# Designing a Minibinder Against a DUF1048 Domain-Containing Protein

The target is a DUF1048 domain-containing protein from Actinomycetes, and the binder is a 93-residue minibinder.

Target sequence: MGVQDIVEGKRQWRAHMARVKALPPDYRIVYKEIQRYVFKVGPVDLLDGSLLSGIIDFFEEGVAAGRGVLELVGDDVAAFCDGLIKDSRT

Starting binder sequence: SPLSRRELRRLARRAARLFGRNPGQTLRELHRGLRRFFRRNGLDPDAADDALRVVMMAYMADSEEEFDELYDAVGFDVSAEELELTVDFLRSL

Folding the sequences together gives this model.
Amino acid sequence: MGVQDIVEGKRQWRAHMARVKALPPDYRIVYKEIQRYVFKVGPVDLLDGSLLSGIIDFFEEGVAAGRGVLELVGDDVAAFCDGLIKDSRT
Amino acid sequence: SPLSRRELRRLARRAARLFGRNPGQTLRELHRGLRRFFRRNGLDPDAADDALRVVMMAYMADSEEEFDELYDAVGFDVSAEELELTVDFLRSL
Repeated sequence: MGVQDIVEGKRQWRAHMARVKALPPDYRIVYKEIQRYVFKVGPVDLLDGSLLSGIIDFFEEGVAAGRGVLELVGDDVAAFCDGLIKDSRT
Repeated sequence: SPLSRRELRRLARRAARLFGRNPGQTLRELHRGLRRFFRRNGLDPDAADDALRVVMMAYMADSEEEFDELYDAVGFDVSAEELELTVDFLRSL
């Protein structure tokens, strides 16, 4: 990722955060839990925003489908995140 | 000695600004380089992981409140030496 990629990454990240703020409140609460967990236990190499961007996409699809956030992630946010982190490494 | 939260934010934001201007490297490349730099300077390379996490928190957070929320959630500490060394590394690129 070059200097231009880093600058574009910051702009993309701000756009991602605007999308999070537009989510229903229950989705936003769970997103924040996911973000905190990923920063705590995820490999530092995954913190370029790609994993969190995929979660935002997934959440927006769930909202459009009229689904509740716990229907998407289950009641164990850590288990959901662990699965995503494992899949990203393979 | 422990960093005050104000000093932590100051150092992390300085590193994040340098990170945001760095030419030609991916996060993976920077991570590997920082681990090597810590080793060369007598620090545990694994401490570079947490230092870089703090840089990414500062890079991604839109406010001091968001930074503090992320930092408080992770339950680790980063020393002034580790962050200053991280600033030195990023400046050297």

Which way each change moves binding is a computer's prediction, as are the structures described here, and no measurement has confirmed either.

## Helix 4 and the outer turns of helix 2

The first incumbent is the starting design, and the first mutant carries one substitution, E69D. Glu69 sits on the binder's helix 4, where it forms a salt bridge with the target's Lys32. The mutant is predicted to bind better and becomes the incumbent. Asp69 keeps the salt bridge to Lys32 and adds one to the target's Arg36, which it also touches. The likely reason is charge: one acid now answers two basic residues.

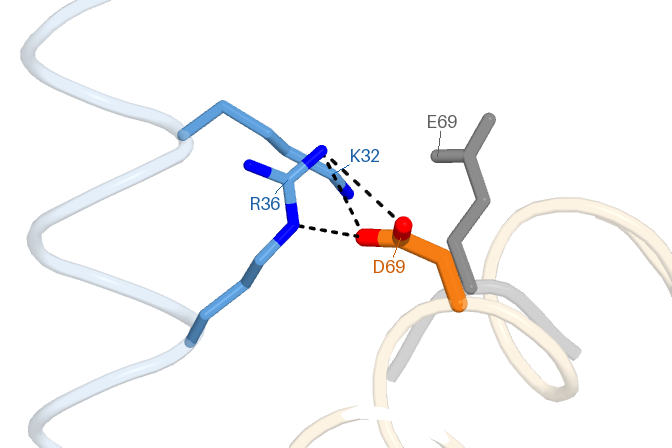
Close-up of E69D beside the target's Lys32 and Arg36, with the old side chain gray, the new one orange and the target's residues blue. In every panel, a dashed line is a polar contact in that particular model; only those that persist from model to model count as bonds in the text.

The next mutant carries L30E. Leu30 lies on the binder's helix 2 and makes no lasting contact with the target. The mutant is predicted to bind about as well as the incumbent, which stays. Glu30 finds no partner either, but the binder shifts: Arg28 trades its salt bridge with the target's Asp45 for one with Asp48, and His31 loses its hydrogen bond to Asp45. These gains and losses may roughly cancel, though the contacts do not settle it.

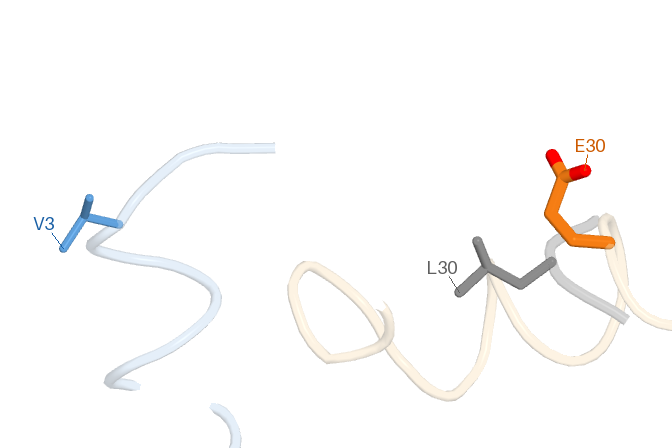
Close-up of L30E, with the target's Val3 drawn.

## The loop and helices 1 to 4

This mutant makes four substitutions at once: P23E, H31Y, M57Q and L70R. In the incumbent, Pro23 grazes the target's Gln4 from the loop before helix 2. His31 rests on Val44 and hydrogen-bonds to Asp45. Met57, on helix 3, covers Phe39, and Leu70, on helix 4, covers Gln35 and Phe39. The mutant is predicted to bind far worse, so the incumbent stays. The model offers no reliable placement for it, so there are no new contacts to read. M57Q and L70R both put polar groups where nonpolar ones met Phe39, which may contribute, but the four effects cannot be separated.

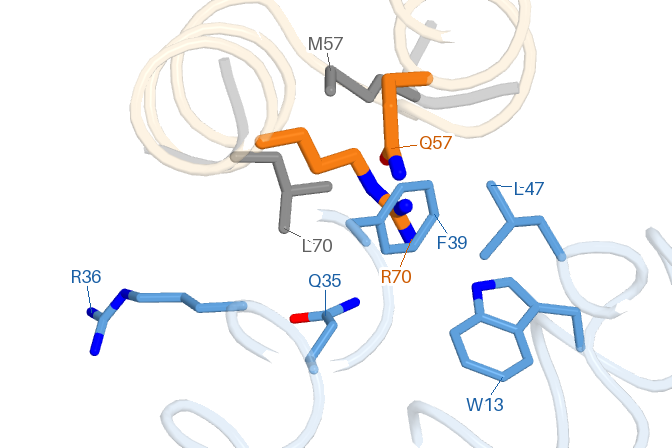
Close-up of L70R and M57Q, with the mutant laid onto the earlier design's pose near the target's Gln35, Arg36 and Phe39.

Another four-part mutant combines F19Y, N22L, L52K and V74L. Phe19, on helix 1, contacts the target's Ile6; Asn22, in the loop, touches nothing for long; Leu52, on helix 3, meets Val44; and Val74, on helix 4, lies against Phe39 and Lys40. This mutant too is predicted to bind far worse, and the incumbent is kept. Again the model gives no trustworthy placement. L52K sets a charge against nonpolar Val44, a plausible cost, but no single substitution can be blamed.

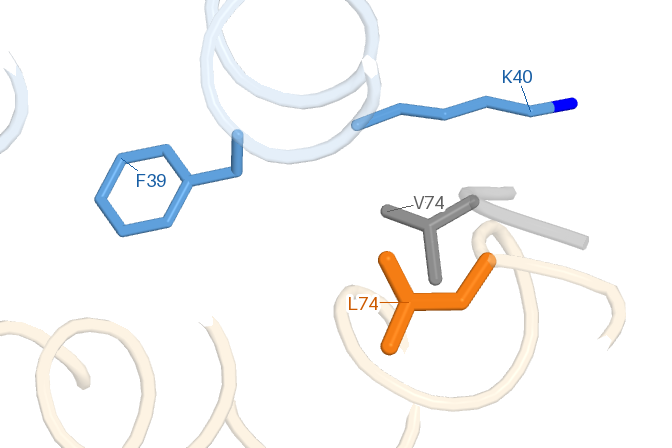
Close-up of V74L near the target's Phe39 and Lys40.

## Helix 2 against Ile6 and Asp45, helix 3 against Trp13

Position 30 returns with L30I, replacing a leucine that still lacks a steady partner on the target. The mutant is predicted to bind better and becomes the incumbent. Ile30 lightly touches the target's Ile6, and the neighboring His31 now also rests against Asp45. A plausible reason is the small new nonpolar contact between the two isoleucines.

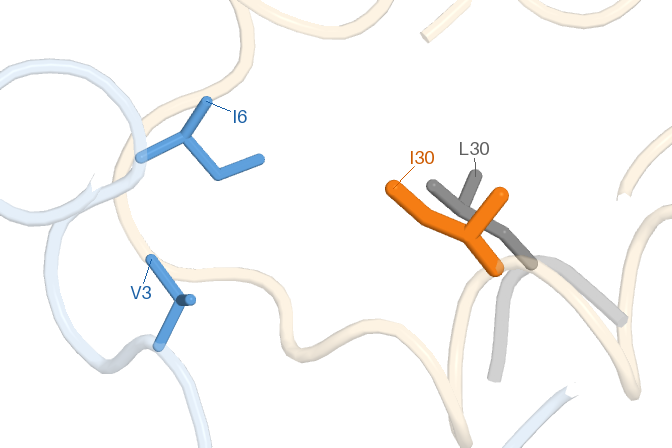
Close-up of L30I near the target's Val3 and Ile6.

The next mutant combines Q25R, L27V, M60Y and E64D. Gln25, in the loop, grazes the target's Val3 and Ile6. Leu27, on helix 2, contacts Asp45, Leu47 and Asp48. Met60, on helix 3, covers Trp13, Phe39 and Asp48, and its backbone hydrogen-bonds to Trp13. Glu64, on helix 4, has no steady contact. The mutant is predicted to bind better and becomes the incumbent. Arg25 pairs with Ile6 backbone to backbone, Val27 moves to Val44, and Tyr60 covers Lys10, Trp13 and Phe39 while its side chain hydrogen-bonds to the backbone of Leu47. Asp64 still touches nothing. Tyr60 offers both an aromatic face and a polar group, which may help, but the gain belongs to the set.

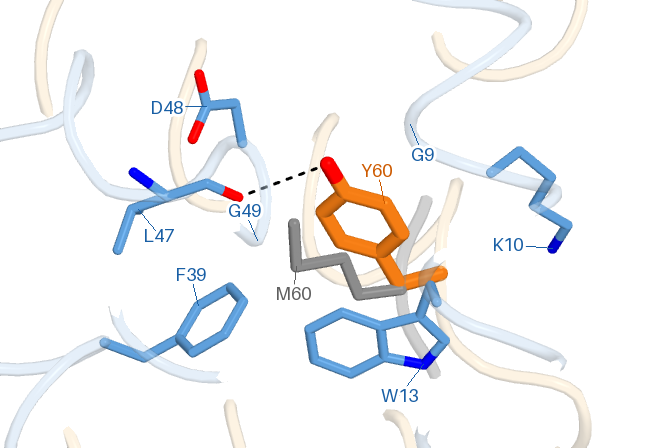
Close-up of M60Y among the target's Lys10, Trp13, Phe39 and Leu47.

R28E stands alone in the next mutant. Arg28, on helix 2, lies against the target's Asp45 and forms a salt bridge with it. The mutant is predicted to bind far worse, and the incumbent stays. Glu28 remains beside Asp45, but now two negative charges face each other, and repulsion in place of attraction is the likely cause.

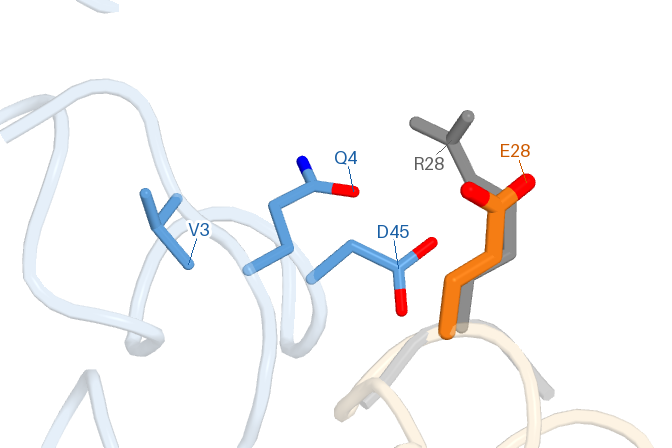
Close-up of R28E beside the target's Asp45.

The following mutant joins F19I, R25Q, Y60M and A73G. Phe19 touches the target's Ile6, Arg25 pairs with Ile6 through its backbone, Tyr60 has the contacts just described, and Ala73, on helix 4, meets Arg36. The mutant is predicted to bind about as well as the incumbent, which is retained. Ile19 still reaches Ile6, and Gln25 keeps the backbone pairing. Met60 still covers Lys10, Trp13 and Phe39, but loses the side-chain hydrogen bond to Leu47, while Gly73 only grazes Lys40. Much of the nonpolar contact survives, which may explain the even result.

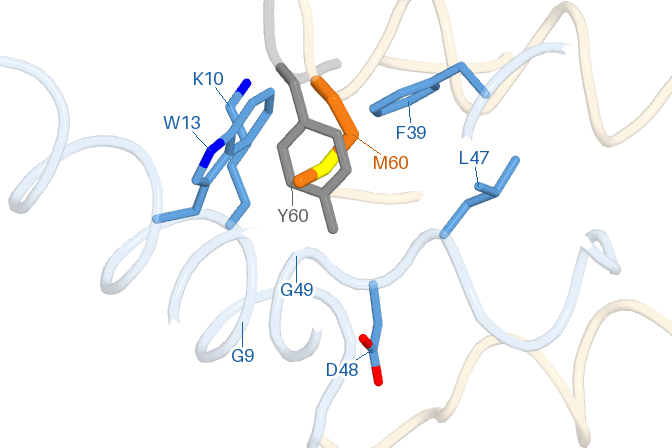
Close-up of Y60M among the target's Lys10, Trp13, Phe39 and Leu47.

## The whole contact face

Here P23H, R53L, D62I and V74E come together. Pro23 lightly touches the target's Asp5 and Val7. Arg53, on helix 3, contacts Phe39, and its side chain hydrogen-bonds to the backbones of Phe39 and Gly42. Asp62, in the loop after helix 3, forms salt bridges with Lys10 and Arg14, and Val74 lies against Lys40. The mutant is predicted to bind far worse, leaving the incumbent in place. It has no dependable modelled placement. Two substitutions remove charged side chains that have partners on the target, a likely loss, though its share is unknown.

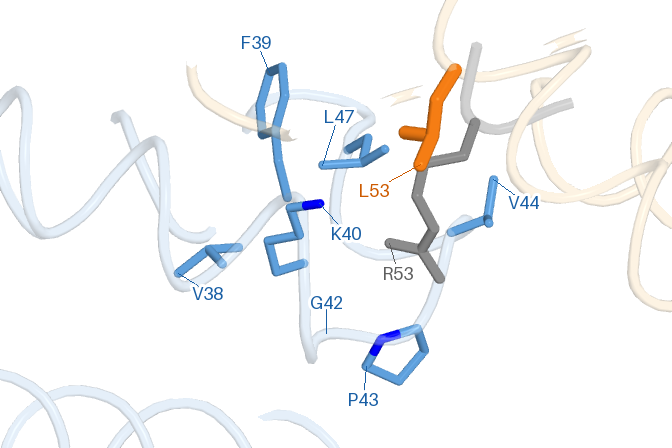
Close-up of R53L near the target's Phe39, Gly42 and Val44.

F19N, V27A, R28A and M57L make up the next mutant. In the incumbent, Phe19 touches the target's Ile6, Val27 touches Val44, Arg28 bridges to Asp45, and Met57 covers Phe39. The mutant is predicted to bind far worse, and the incumbent stays. The binder shifts: Asn19 only brushes Met1, Ala27 moves to Asp45, Ala28 keeps a faint contact with Asp45 but no salt bridge, and Leu57 still covers Phe39. Lost charge pairing at position 28 may matter, but the substitutions are not isolated.

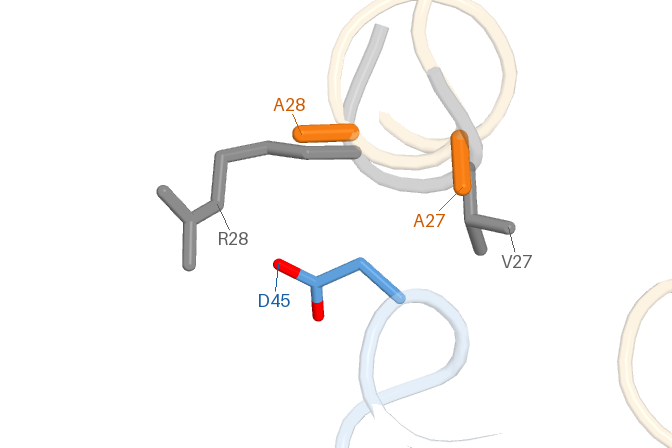
Close-up of V27A and R28A near the target's Asp45, with the old binder laid onto the new pose.

## Helix 3 against Trp13, Phe39 and Gly42

The next mutant carries Y60W. Tyr60 covers the target's Lys10, Trp13 and Phe39, and its side chain hydrogen-bonds to the backbone of Leu47. The mutant is predicted to bind worse, so the incumbent stays. Yet Trp60 keeps all of those contacts and adds Gly9, Asp48 and Gly49, along with a backbone hydrogen bond to Trp13. The contacts do not explain the drop; tryptophan's extra bulk may carry a cost they do not show.

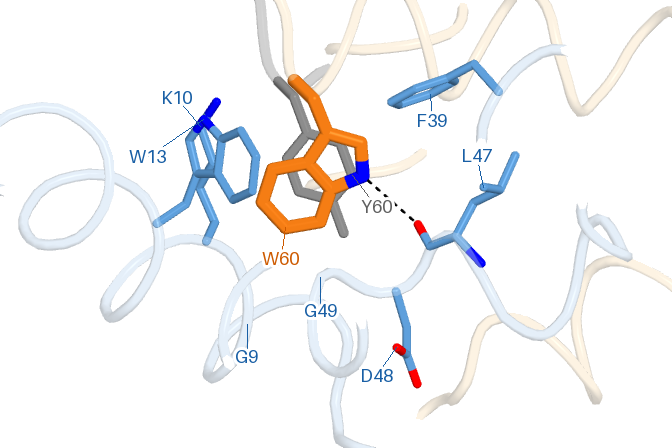
Close-up of Y60W among the target's Gly9, Trp13, Asp48 and Gly49.

F19S, P23N, G24I and Y59Q are made together. Phe19 contacts the target's Ile6, Pro23 grazes Asp5 and Val7, and Gly24 hydrogen-bonds to Asp5 through its backbone. Tyr59, on helix 3, touches Ile6 and Lys10, with a side-chain hydrogen bond to the backbone of Ile6 and a backbone one to Lys10. The mutant is predicted to bind far worse, and the incumbent is kept. The binder shifts, and all four positions lose steady contact. Losing two aromatic side chains near Ile6 probably hurts, but the shares cannot be divided.

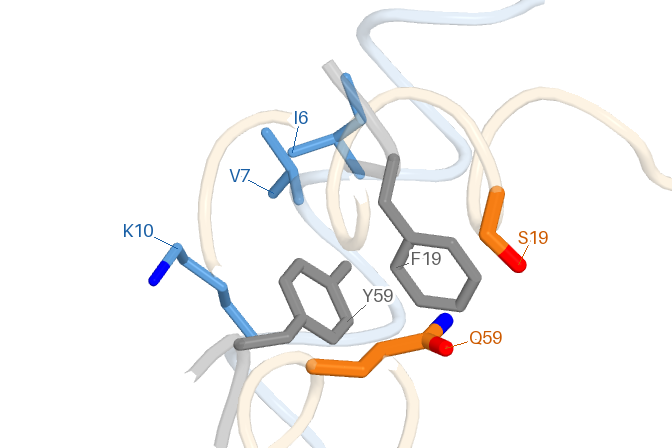
Close-up of Y59Q and F19S near the target's Ile6, Val7 and Lys10.

Y60R puts a positive charge where Tyr60 covers the target's Lys10, Trp13 and Phe39. The mutant is predicted to bind far worse, and the incumbent stays. Arg60 still touches Trp13 and hydrogen-bonds to the backbone of Leu47, but its contacts with Lys10 and Phe39 are gone. Like charge near Lys10 is a probable reason.

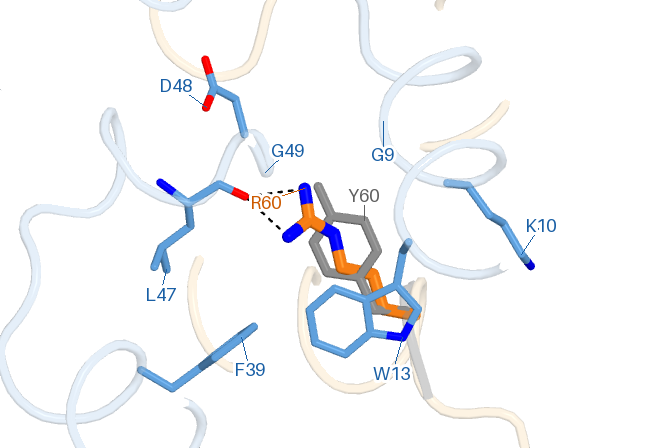
Close-up of Y60R among the target's Lys10, Trp13, Phe39 and Leu47.

With M57Y, the residue replaced is the methionine covering the target's Phe39. The mutant is predicted to bind far worse, leaving the incumbent unchanged. Tyr57 still covers Phe39 and even gains a side-chain hydrogen bond to its backbone. Elsewhere, His31 loses its hydrogen bond to Asp45, and Asp69 no longer rests on Arg36. The larger, more rigid ring may disturb these neighbors.

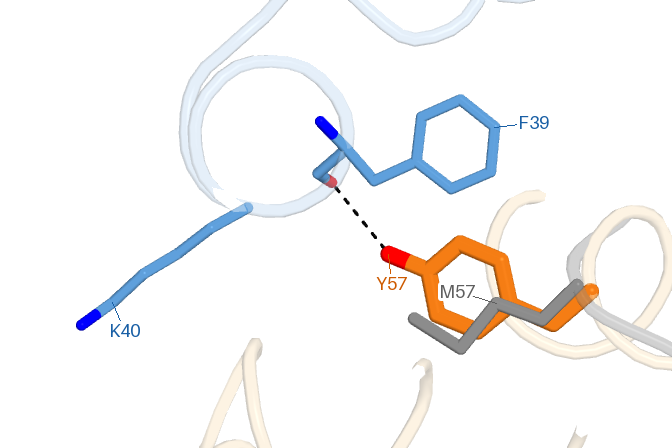
Close-up of M57Y near the target's Phe39 and Lys40.

R53N tests Arg53, whose side chain hydrogen-bonds to the backbones of the target's Phe39 and Gly42. The mutant is predicted to bind far worse, and the incumbent holds. Asn53 keeps the bond to Phe39 but loses the one to Gly42, probably because its side chain is shorter.

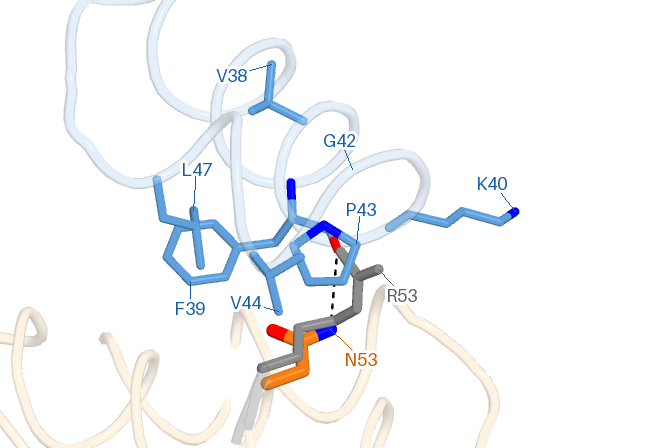
Close-up of R53N near the target's Phe39, Gly42 and Val44.

## The start of helix 2 and the loop before it

V27R replaces a small nonpolar residue that touches the target's Val44. The mutant is predicted to bind far worse, and the incumbent stays. Arg27 gains a salt bridge with Asp48 and a side-chain hydrogen bond to the backbone of Asp45, but contact with Val44 disappears, and Tyr60 loses its reach to Phe39 and Leu47. A long charged side chain seems a poor replacement for compact valine here, despite its new partners.

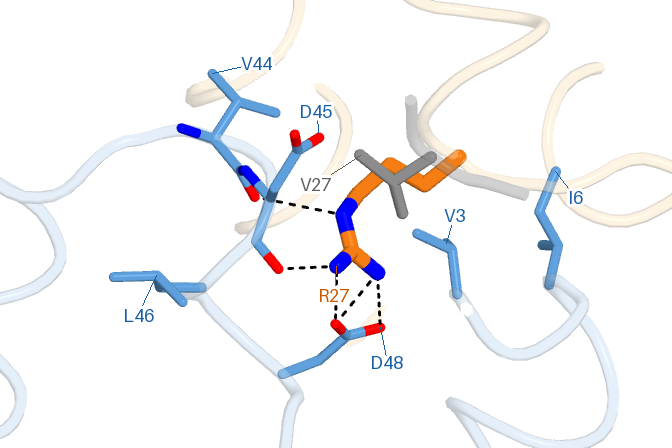
Close-up of V27R near the target's Val44, Asp45 and Asp48.

T26M changes the loop residue Thr26, which touches the target's Val3. The mutant is predicted to bind far worse, so the incumbent remains. Met26 makes no steady contact, the binder shifts, and the backbone bonds from Gly24 to Asp5 and from Arg25 to Ile6 are lost. Methionine's greater size is the likely trouble.

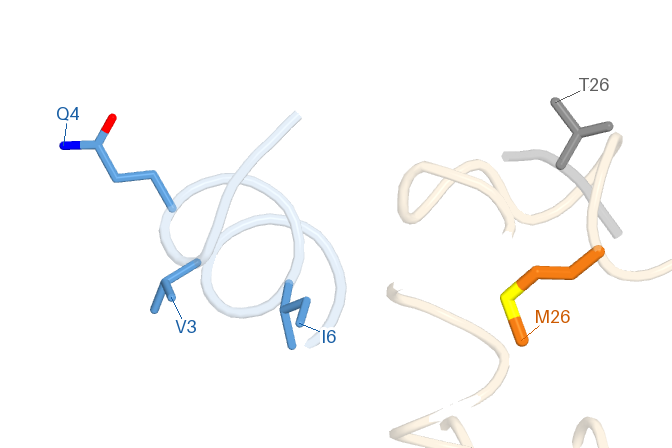
Close-up of T26M near the target's Val3, Gln4 and Ile6.

The best design overall is therefore the incumbent carrying E69D, L30I, Q25R, L27V, M60Y and E64D. It is predicted to bind far better than the starting design.

Final binder sequence: SPLSRRELRRLARRAARLFGRNPGRTVREIHRGLRRFFRRNGLDPDAADDALRVVMMAYYADSDEEFDDLYDAVGFDVSAEELELTVDFLRSL

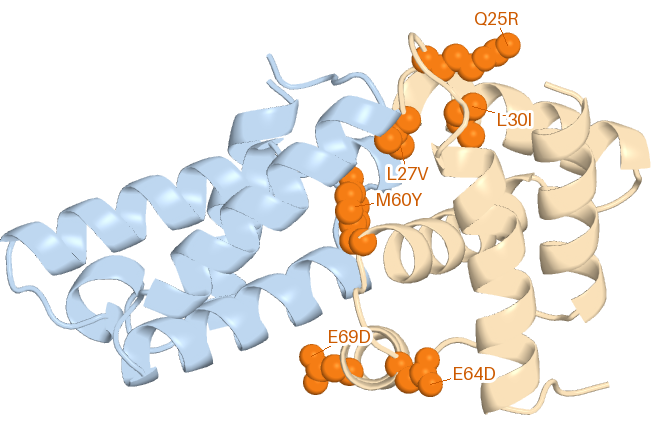
The whole final complex, with the target pale blue, the binder pale orange and the side chains that differ from the start shown as orange spheres.

## What this target wants from a binder

The predictions favor charges that answer the target's own. Position 28 wants a positive side chain facing Asp45, and a negative one there is to be avoided. Position 69 suits a short acid near Lys32 and Arg36. Asp62, opposite Lys10 and Arg14, looks worth keeping, though it was replaced only within a group.

Helix 3 carries the center. Position 53 favors arginine, long enough to reach both Phe39 and Gly42. Position 57 favors methionine over tyrosine; glutamine and leucine there were tried only in groups. Position 60 accepts tyrosine, and methionine fares similarly in a group, while tryptophan is predicted to be worse and arginine far worse.

Around Ile6 and Val44, the predictions favor modest nonpolar side chains: isoleucine at 30 and valine at 27, where arginine should be avoided. Position 26 prefers threonine to bulkier methionine. Phe19 and Tyr59 appear useful against Ile6, but their replacements were never isolated. The broader lesson is that added contacts alone do not ensure better predicted binding: Y60W, M57Y and V27R all gain some and still fall behind.